Our target is the plasmid stabilization system protein ParE, from Rhodobacterales: MAAYHLTVSAEADVVGIWQYTAGTWSEAQAQIYHAELQTCFSRLAAGPFRSFEDVAPGLRSCRVGRHVVFWLAAAGEVPQVIAVLHERMDIFSRLADRLKATK

Our starting binder is a nanobody of 118 residues: QVQLVESGGGLVQAGGSLRLSCAASGSSISDYLVGWYRQAPGKQRDFLAVIDFDGRTNYADSVKGRFTISRDNAKNTAYLQMNSLKVEDTAVYYCAADDLDTDASPYWGQGTQVTVSS

This is the structural model for those sequences.
């Protein structure tokens, strides 16, 4: 049983980060950053987080490098990662779109 | 936004050394991946070296063992130490900084010419 689940949109975010980093810098650099993201994902259930309950029930975030991971926490379920967004993006606009897609 | 200015290029004999500098302004260089590329006439821009947020480095095979990337966050400057230079190293050398925003290109310097004579 996986420790987390990525939505289609969250998976696209992760692939996009990898493709950009590998294409711009190197595959080695992309693999290092990707491993940091995967480590973060595997620890979401038990790790520290910032709550966004005022935005959506169970919505949480944590920071990895220059990105913020957003997931939905629900009792009896593994974390559902809905977005991995760069800290300079318009996070709330993008997050609103992602929350609509998960409903 | 970060602005980058390269310096330290010039003419050097094969076997010689140069140290390039990449001075940053407008933002702290510590917020970025920093790297070096070069472009010889008629060729595509080639990756050489990168130093990440945590100081980890990666090099292109063609320069591994000869080139060393470093940075000094207190001076807001990155460096490329180039040893055992070859005629094939002749190019315009570019510094680049990137915070991995996939919606934006890396920030580039204007370039500095390195010419290696035999």
């Amino acid at each position: 049983m996986a420790a987390y689940h990525l939505t289609v949109s969250a998976e696209a975010d992760v692939v996009g980060i990898w493709q950009y980093t590998a294409g711009t810098w190197s595959e080695a650099q992309a693999q290092i950053y990707h491993a940091e993201l995967q480590t973060c994902f595997s620890r979401l259930a038990a790790g520290p987080f910032r709550s966004f309950e005022d935005v959506a029930p169970g919505l949480r975030s944590c920071r990895v490098g220059r990105h913020v991971v957003f997931w939905l926490a629900a009792a009896g379920e593994v974390p559902q990662v809905i977005a991995v967004l760069h800290e300079r993006m318009d996070i709330f606009s993008r997050l609103a779109d992602r929350l609509k897609a998960t409903k | 936004q970060v602005q980058l200015v390269e310096s330290g290029g010039g003419l050097v004999q094969a076997g010689g050394s140069l140290r390039l500098s990449c001075a940053a302004s407008g933002s702290s260089i510590s917020d970025y991946l920093v790297g070096w590329y070069r472009q010889a006439p008629g060729k595509q821009r080639d990756f050489l070296a990168v130093i990440d947020f945590d100081g980890r480095t990666n090099y292109a095979d063609s320069v591994k063992g000869r080139f060393t990337i470093s940075r000094d966050n207190a001076k807001n400057t990155a460096y490329l130490q180039m040893n055992s230079l070859k005629v094939e190293d002749t190019a315009v050398y570019y510094c680049a900084a990137d915070d991995l925003d996939t919606d934006a290109s890396p920030y580039w310097g204007q370039g500095t010419q390195v010419t290696v004579s035999s």

Numbering runs sequentially along each chain, without any antibody scheme. Every structure and outcome I describe is computed, and none has been checked by experiment.

The site is mostly helical. The target's Trp25, in a loop, lies against the binder's Leu33, Tyr37, Phe47, Val50 and Asp98. The binder's CDR3 covers the target's Tyr20 and reaches its His86, Arg88 and Arg94, while CDR1 and CDR2 meet the target around its Gln29, Ile32, Glu36 and Arg66. Each trial starts from the best design so far, which I call the parent sequence.

Introduce tyrosine in place of Ala96, in the binder's CDR3, and what you get is a decline in predicted binding. The alanine only grazes the target's Trp25, and the variant cannot be placed reliably on the target. I suspect there is too little room for a ring, and we keep alanine.

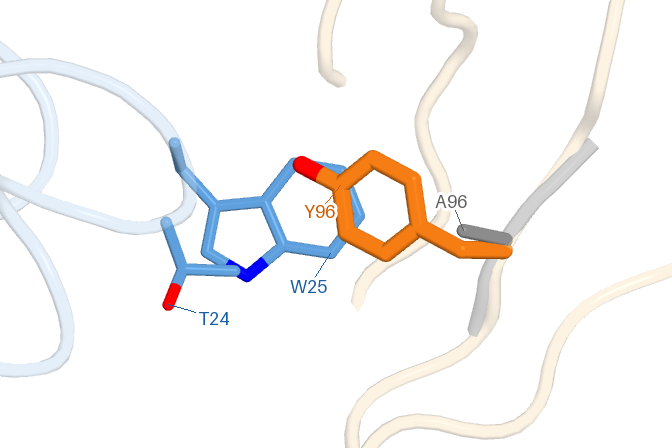
Tyrosine in place of Ala96, overlaid on the parent's pose, with the old side chain gray, the new one orange, and the target's Thr24 and Trp25 blue. Each close-up shows one of several predicted models, with close polar atoms joined by dashes; the discussion ignores those that don't recur across predictions.

The thing to know about threonine in place of Asp103, also in CDR3, is that it leaves the modelled interaction about as strong. A salt bridge to the target's Arg94 goes, as does binder Asp31's backbone hydrogen bond to target Arg66. New packing may compensate, with binder Phe53 against target Tyr33 and binder Pro106 against target Thr24. The parent sequence stays.

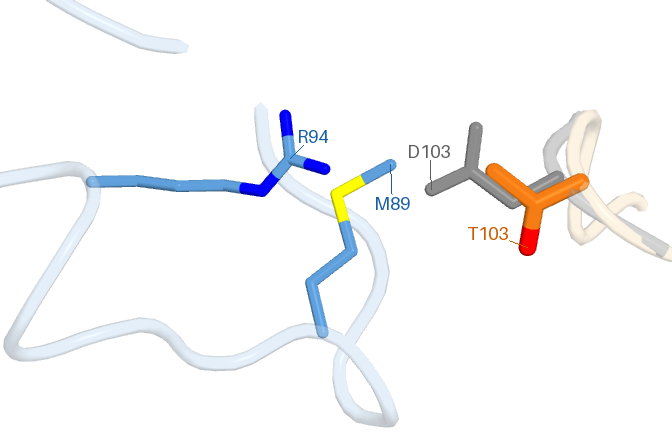
Threonine in place of Asp103, with the target's Met89 and Arg94.

Next we assess asparagine in place of Asp101 together with glutamate in place of Asp103, and this variant is predicted to bind more strongly than the parent sequence. Binder position 101 still rests against the target's His86. The longer glutamate keeps the salt bridge to target Arg94 and adds packing against target Met89, although binder Asp31 loses its backbone hydrogen bond. I can't divide the credit between the mutations, and both are carried forward.

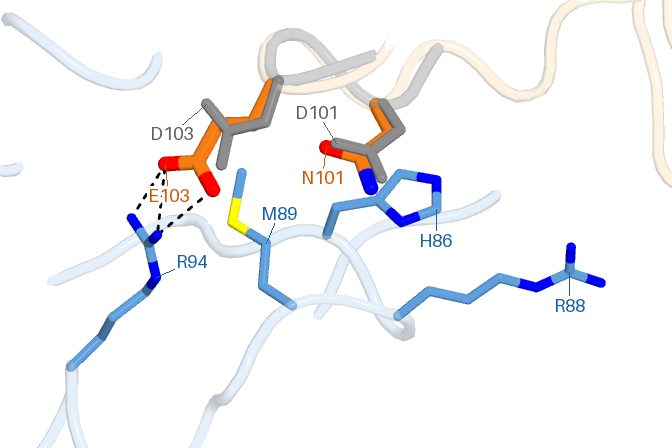
Asparagine in place of Asp101 and glutamate in place of Asp103, with the target's His86, Arg88, Met89 and Arg94.

Now the binder is altered by arginine in place of Gly35, in CDR1. Its predicted grip is thereby greatly loosened. Glycine, which has no side chain, just brushes the target's Trp25, and with arginine no dependable complex emerges. A long, charged side chain probably crowds that tryptophan, so glycine stays.

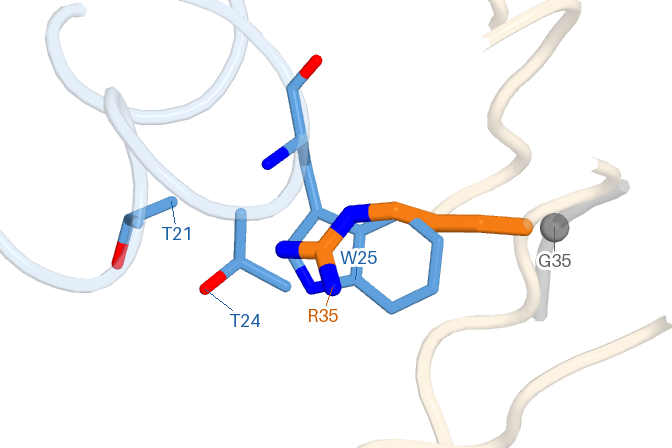
Arginine in place of Gly35, overlaid on the parent's pose, with the target's Thr21, Thr24 and Trp25.

The way I see it, aspartate in place of Asn58, in CDR2, is a non-event for predicted binding. The asparagine skims the target's Ser26, Ala28, Gln29 and Ile32. Aspartate makes a hydrogen bond to that serine, and binder Arg56 gains a backbone hydrogen bond to target Gln29. These extra bonds bring no clear benefit, and we leave the mutation behind.

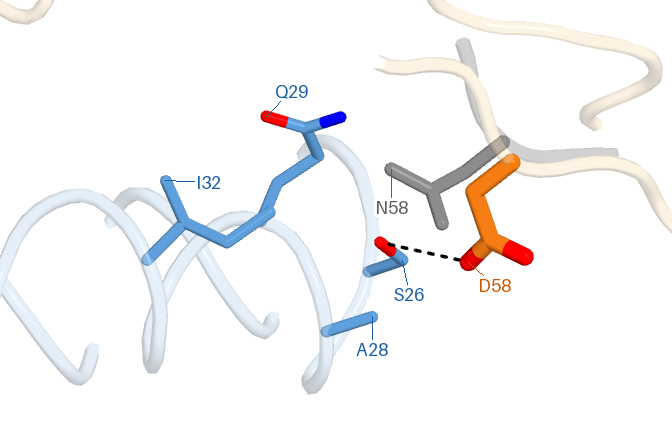
Aspartate in place of Asn58, with the target's Ser26, Ala28, Gln29 and Ile32.

Arginine in place of Leu33, in the binder's CDR1, is expected to lower affinity sharply. Leucine lies against the target's Trp25, whereas the arginine variant has no trustworthy placement. My inference is that this hydrophobic contact takes poorly to a charge. The parent sequence is unchanged.

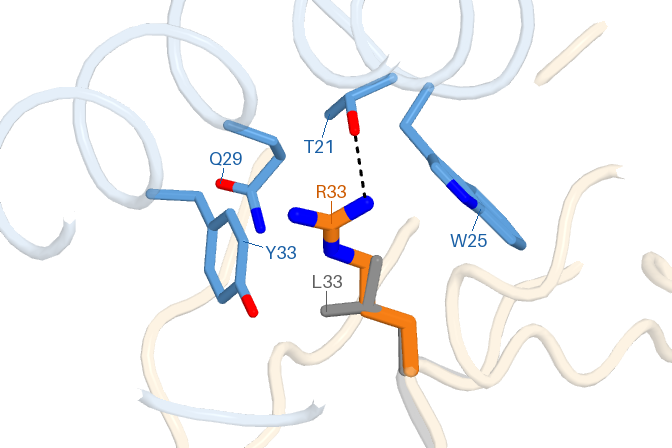
Arginine in place of Leu33, with the target's Thr21, Trp25, Gln29 and Tyr33.

Put glutamate in place of Phe53, in CDR2, and you get a steep decline in computed binding. The phenyl ring sits against the target's Tyr33 and Arg66. You might expect an acid to welcome that arginine, but no convincing complex forms, which suggests that the ring's broad packing surface matters more. We keep phenylalanine.

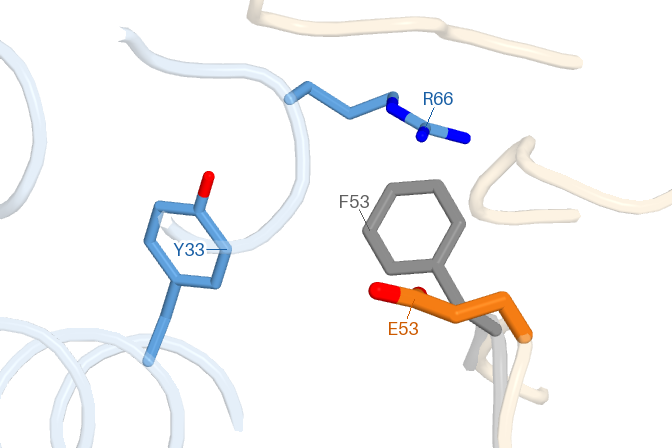
Glutamate in place of Phe53, overlaid on the parent's pose, with the target's Tyr33 and Arg66.

What you should know about tyrosine in place of Leu33 is that it strengthens the predicted interaction. Like leucine, it presses against the target's Trp25, and elsewhere binder Asn58 gains a hydrogen bond to target Ser26. A neutral aromatic ring may fit the tryptophan better than leucine does, without arginine's charge. This becomes the parent sequence, so binder and target now each have a Tyr33.

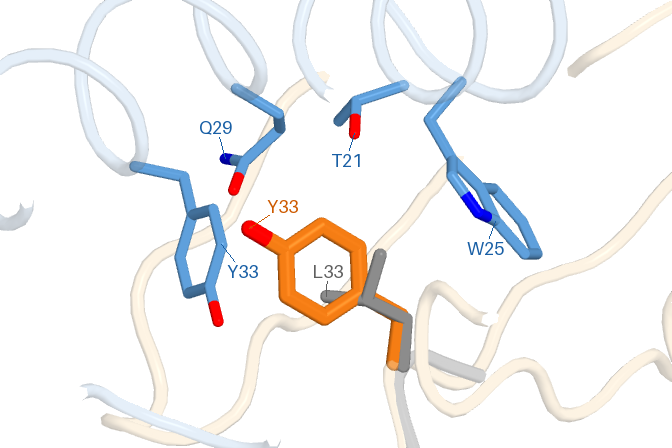
Tyrosine in place of Leu33, with the target's Thr21, Trp25, Gln29 and Tyr33.

When we assess aspartate in place of Ser30, in CDR1, the variant is predicted to bind about as strongly as the parent sequence. Serine scarcely reaches the target's Arg66, and aspartate finds no lasting partner, so this position seems peripheral. The salt bridge from binder Arg56 to target Glu36 also drops out, at no evident cost. We stay with serine.

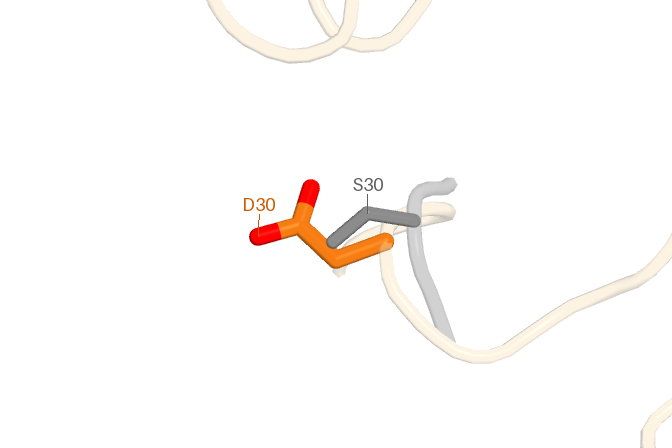
Aspartate in place of Ser30, with no target residue near enough to draw.

The binder is next altered by histidine in place of Asp54, in CDR2, and valine in place of Glu103. Its modelled grip becomes far looser. Histidine trades a like-charge encounter with the target's Glu36 for a hydrogen bond, but valine gives up the contacts with target Met89 and Arg94. Binder Tyr33 gains packing against target Gln29, while binder Arg56 leaves target Ile32 and binder Asn58 loses its bond to target Ser26. I suspect the valine, though this trial can't isolate it, and neither mutation is kept.

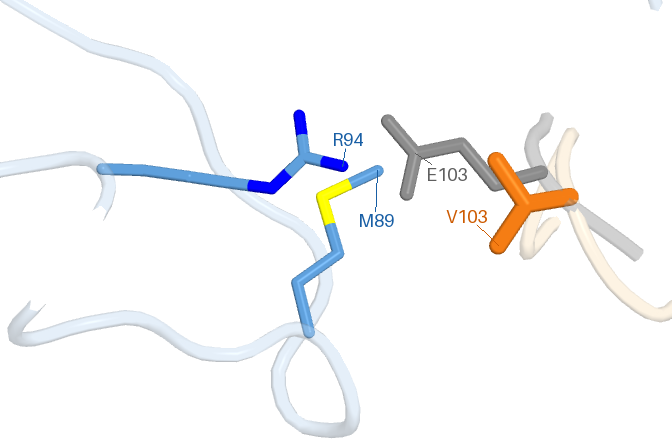
Valine in place of Glu103, with the target's Met89 and Arg94.

As I read it, proline in place of Leu100, in CDR3, is a heavy loss for predicted binding. Leucine leans on the target's Tyr33, and with proline the binder's position becomes uncertain. Proline has less reach and restricts the backbone, so it may disturb both the packing and the loop's shape. Leucine stays.

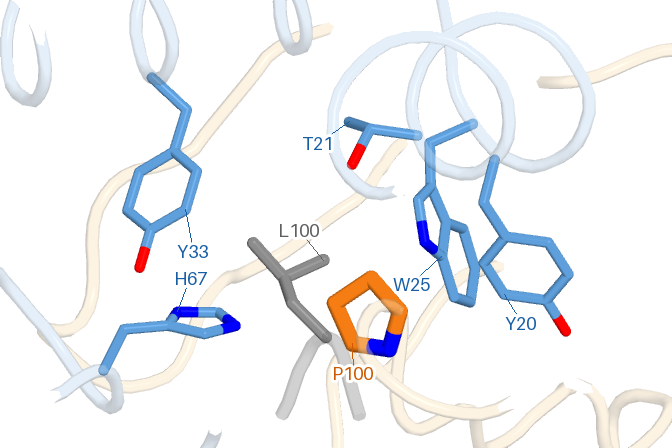
Proline in place of Leu100, with the target's Tyr20, Thr21, Trp25, Tyr33 and His67.

Arginine in place of Pro106, further along the binder's CDR3, is expected to reduce affinity greatly. Proline makes only glancing contact with the target's Tyr20 and Thr24, yet the variant finds no reliable seat. Such light contacts don't explain the result; perhaps proline shapes the loop, or arginine is too bulky. We keep proline.

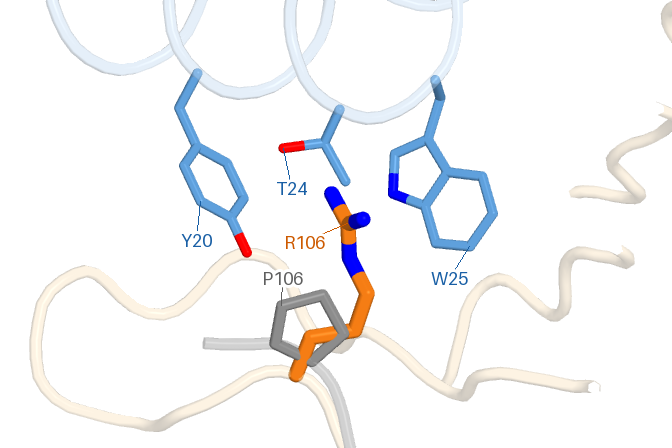
Arginine in place of Pro106, overlaid on the parent's pose, with the target's Tyr20, Thr24 and Trp25.

Introduce arginine in place of Asp99, in CDR3, and what you get is a large drop in predicted binding. The aspartate meets the target's His86 through packing and a backbone hydrogen bond, and forms a salt bridge with target Arg88. The variant gives no credible complex, plausibly because two positive charges would now face each other. Aspartate stays.

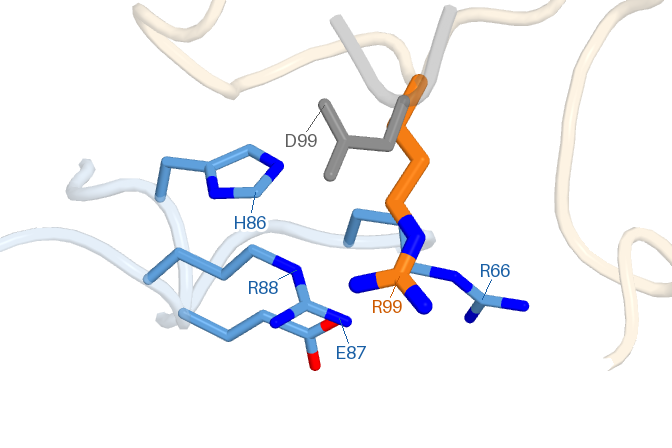
Arginine in place of Asp99, overlaid on the parent's pose, with the target's Arg66, His86, Glu87 and Arg88.

The thing to know about glutamine in place of Glu103 is that it weakens the computed interaction. Packing against the target's Met89 survives, but the salt bridge to target Arg94 becomes a hydrogen bond. The two side chains are nearly the same size, so charge appears to help at this length, even though the shorter aspartate was replaceable earlier. We keep glutamate.

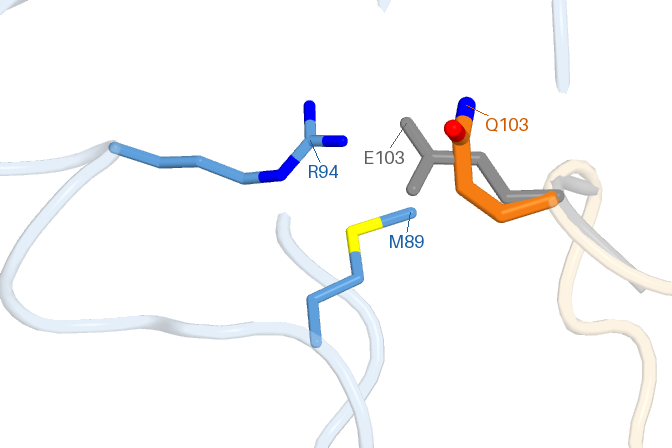
Glutamine in place of Glu103, with the target's Met89 and Arg94.

Now we assess serine in place of Arg56, in CDR2, and the variant is predicted to bind more strongly than the parent sequence. Arginine lies along the target's Ile32 and forms a salt bridge with its Glu36, while serine merely brushes its Gln29 and Ile32. Binder Asp31 also loses its packing and salt bridge with target Arg66. However, binder Tyr33 gains packing against target Thr21 and Gln29, and binder Asp52 gains a hydrogen bond to that glutamine. The smaller residue may let its neighbours settle closer, and we carry it forward.

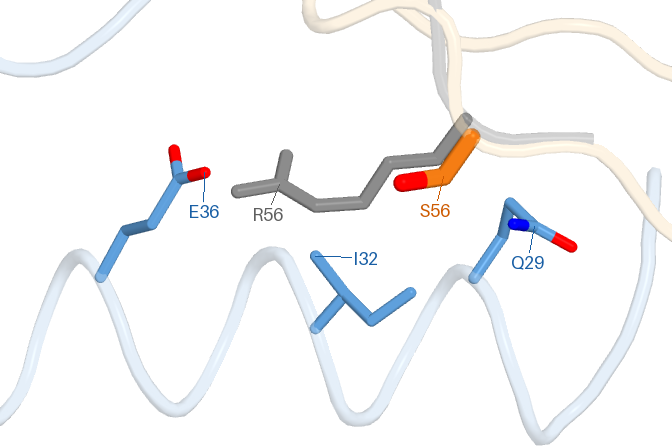
Serine in place of Arg56, with the target's Gln29, Ile32 and Glu36.

The binder is altered by leucine in place of its Tyr33 and methionine in place of Leu100. Its predicted hold is thereby much weakened. The tyrosine contacts the target's Thr21, Trp25 and Gln29, and Leu100 contacts the target's Tyr20, Thr21 and Tyr33. With both changed, no secure arrangement appears. Earlier designs accommodate leucine at position 33, which casts suspicion on methionine or the combination without settling it. Neither mutation is kept.

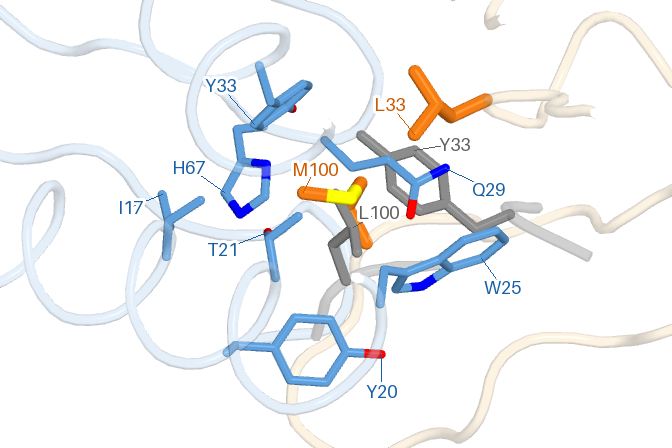
Methionine in place of Leu100 and leucine in place of binder Tyr33, with target residues including Tyr20, Thr21, Trp25, Gln29 and Tyr33.

The way I see it, isoleucine in place of Asn58 with lysine in place of Leu100 is a major loss for modelled binding. The variant cannot be positioned with any certainty. Isoleucine's side chain can't supply asparagine's hydrogen bond to the target's Ser26, and lysine brings a charge where leucine meets the target's Tyr20, Thr21 and Tyr33. Either could be responsible, and the parent sequence stands.

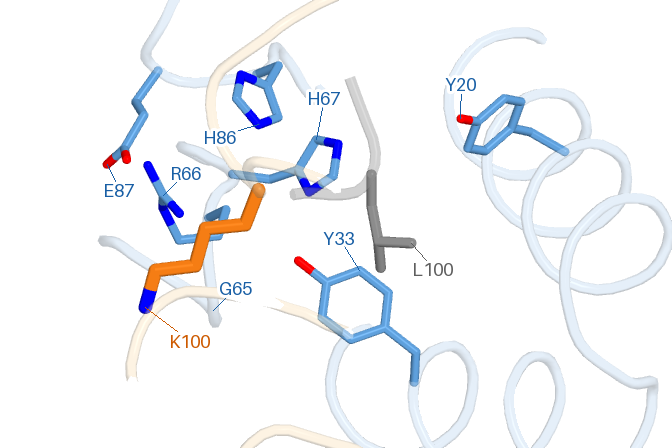
Lysine in place of Leu100, overlaid on the parent's pose, with target residues including Tyr20, Tyr33, Arg66 and His86.

The best design overall therefore carries Tyr33, Ser56, Asn101 and Glu103 as its mutations. It is predicted to bind far better than the starting nanobody, and its interface is modelled with confidence.

Here is its sequence: QVQLVESGGGLVQAGGSLRLSCAASGSSISDYYVGWYRQAPGKQRDFLAVIDFDGSTNYADSVKGRFTISRDNAKNTAYLQMNSLKVEDTAVYYCAADDLNTEASPYWGQGTQVTVSS

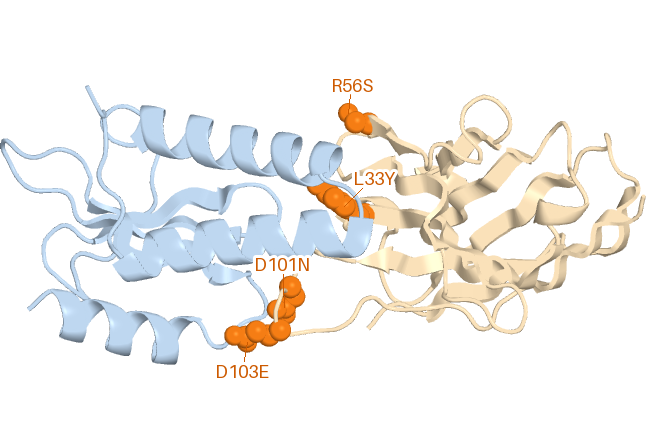
The whole final complex, with the target pale blue, the binder pale orange, and side chains that differ from the start as orange spheres.

So what does this target want from a binder? The predictions favor hydrophobic cover for its Trp25, supplied by binder Tyr33, Tyr37, Phe47 and Val50, with binder Asp98 hydrogen-bonding to both that tryptophan and target Tyr20. They favor leucine at binder position 100 against the target's Tyr20 and Tyr33, and phenylalanine at 53 against its Tyr33 and Arg66. Facing the target's Arg88 and Arg94, they favor acids: aspartate at binder position 99, and glutamate at 103 alongside Asn101. At binder position 56 they prefer a small serine to arginine, even at the price of a salt bridge.

The same predictions argue against bulk at binder positions 35 and 96, arginine at 33, 99 or 106, glutamate at 53, and replacing Leu100. They also suggest judging each mutation across the whole interface, since a residue that hardly touches the target can still be costly to change.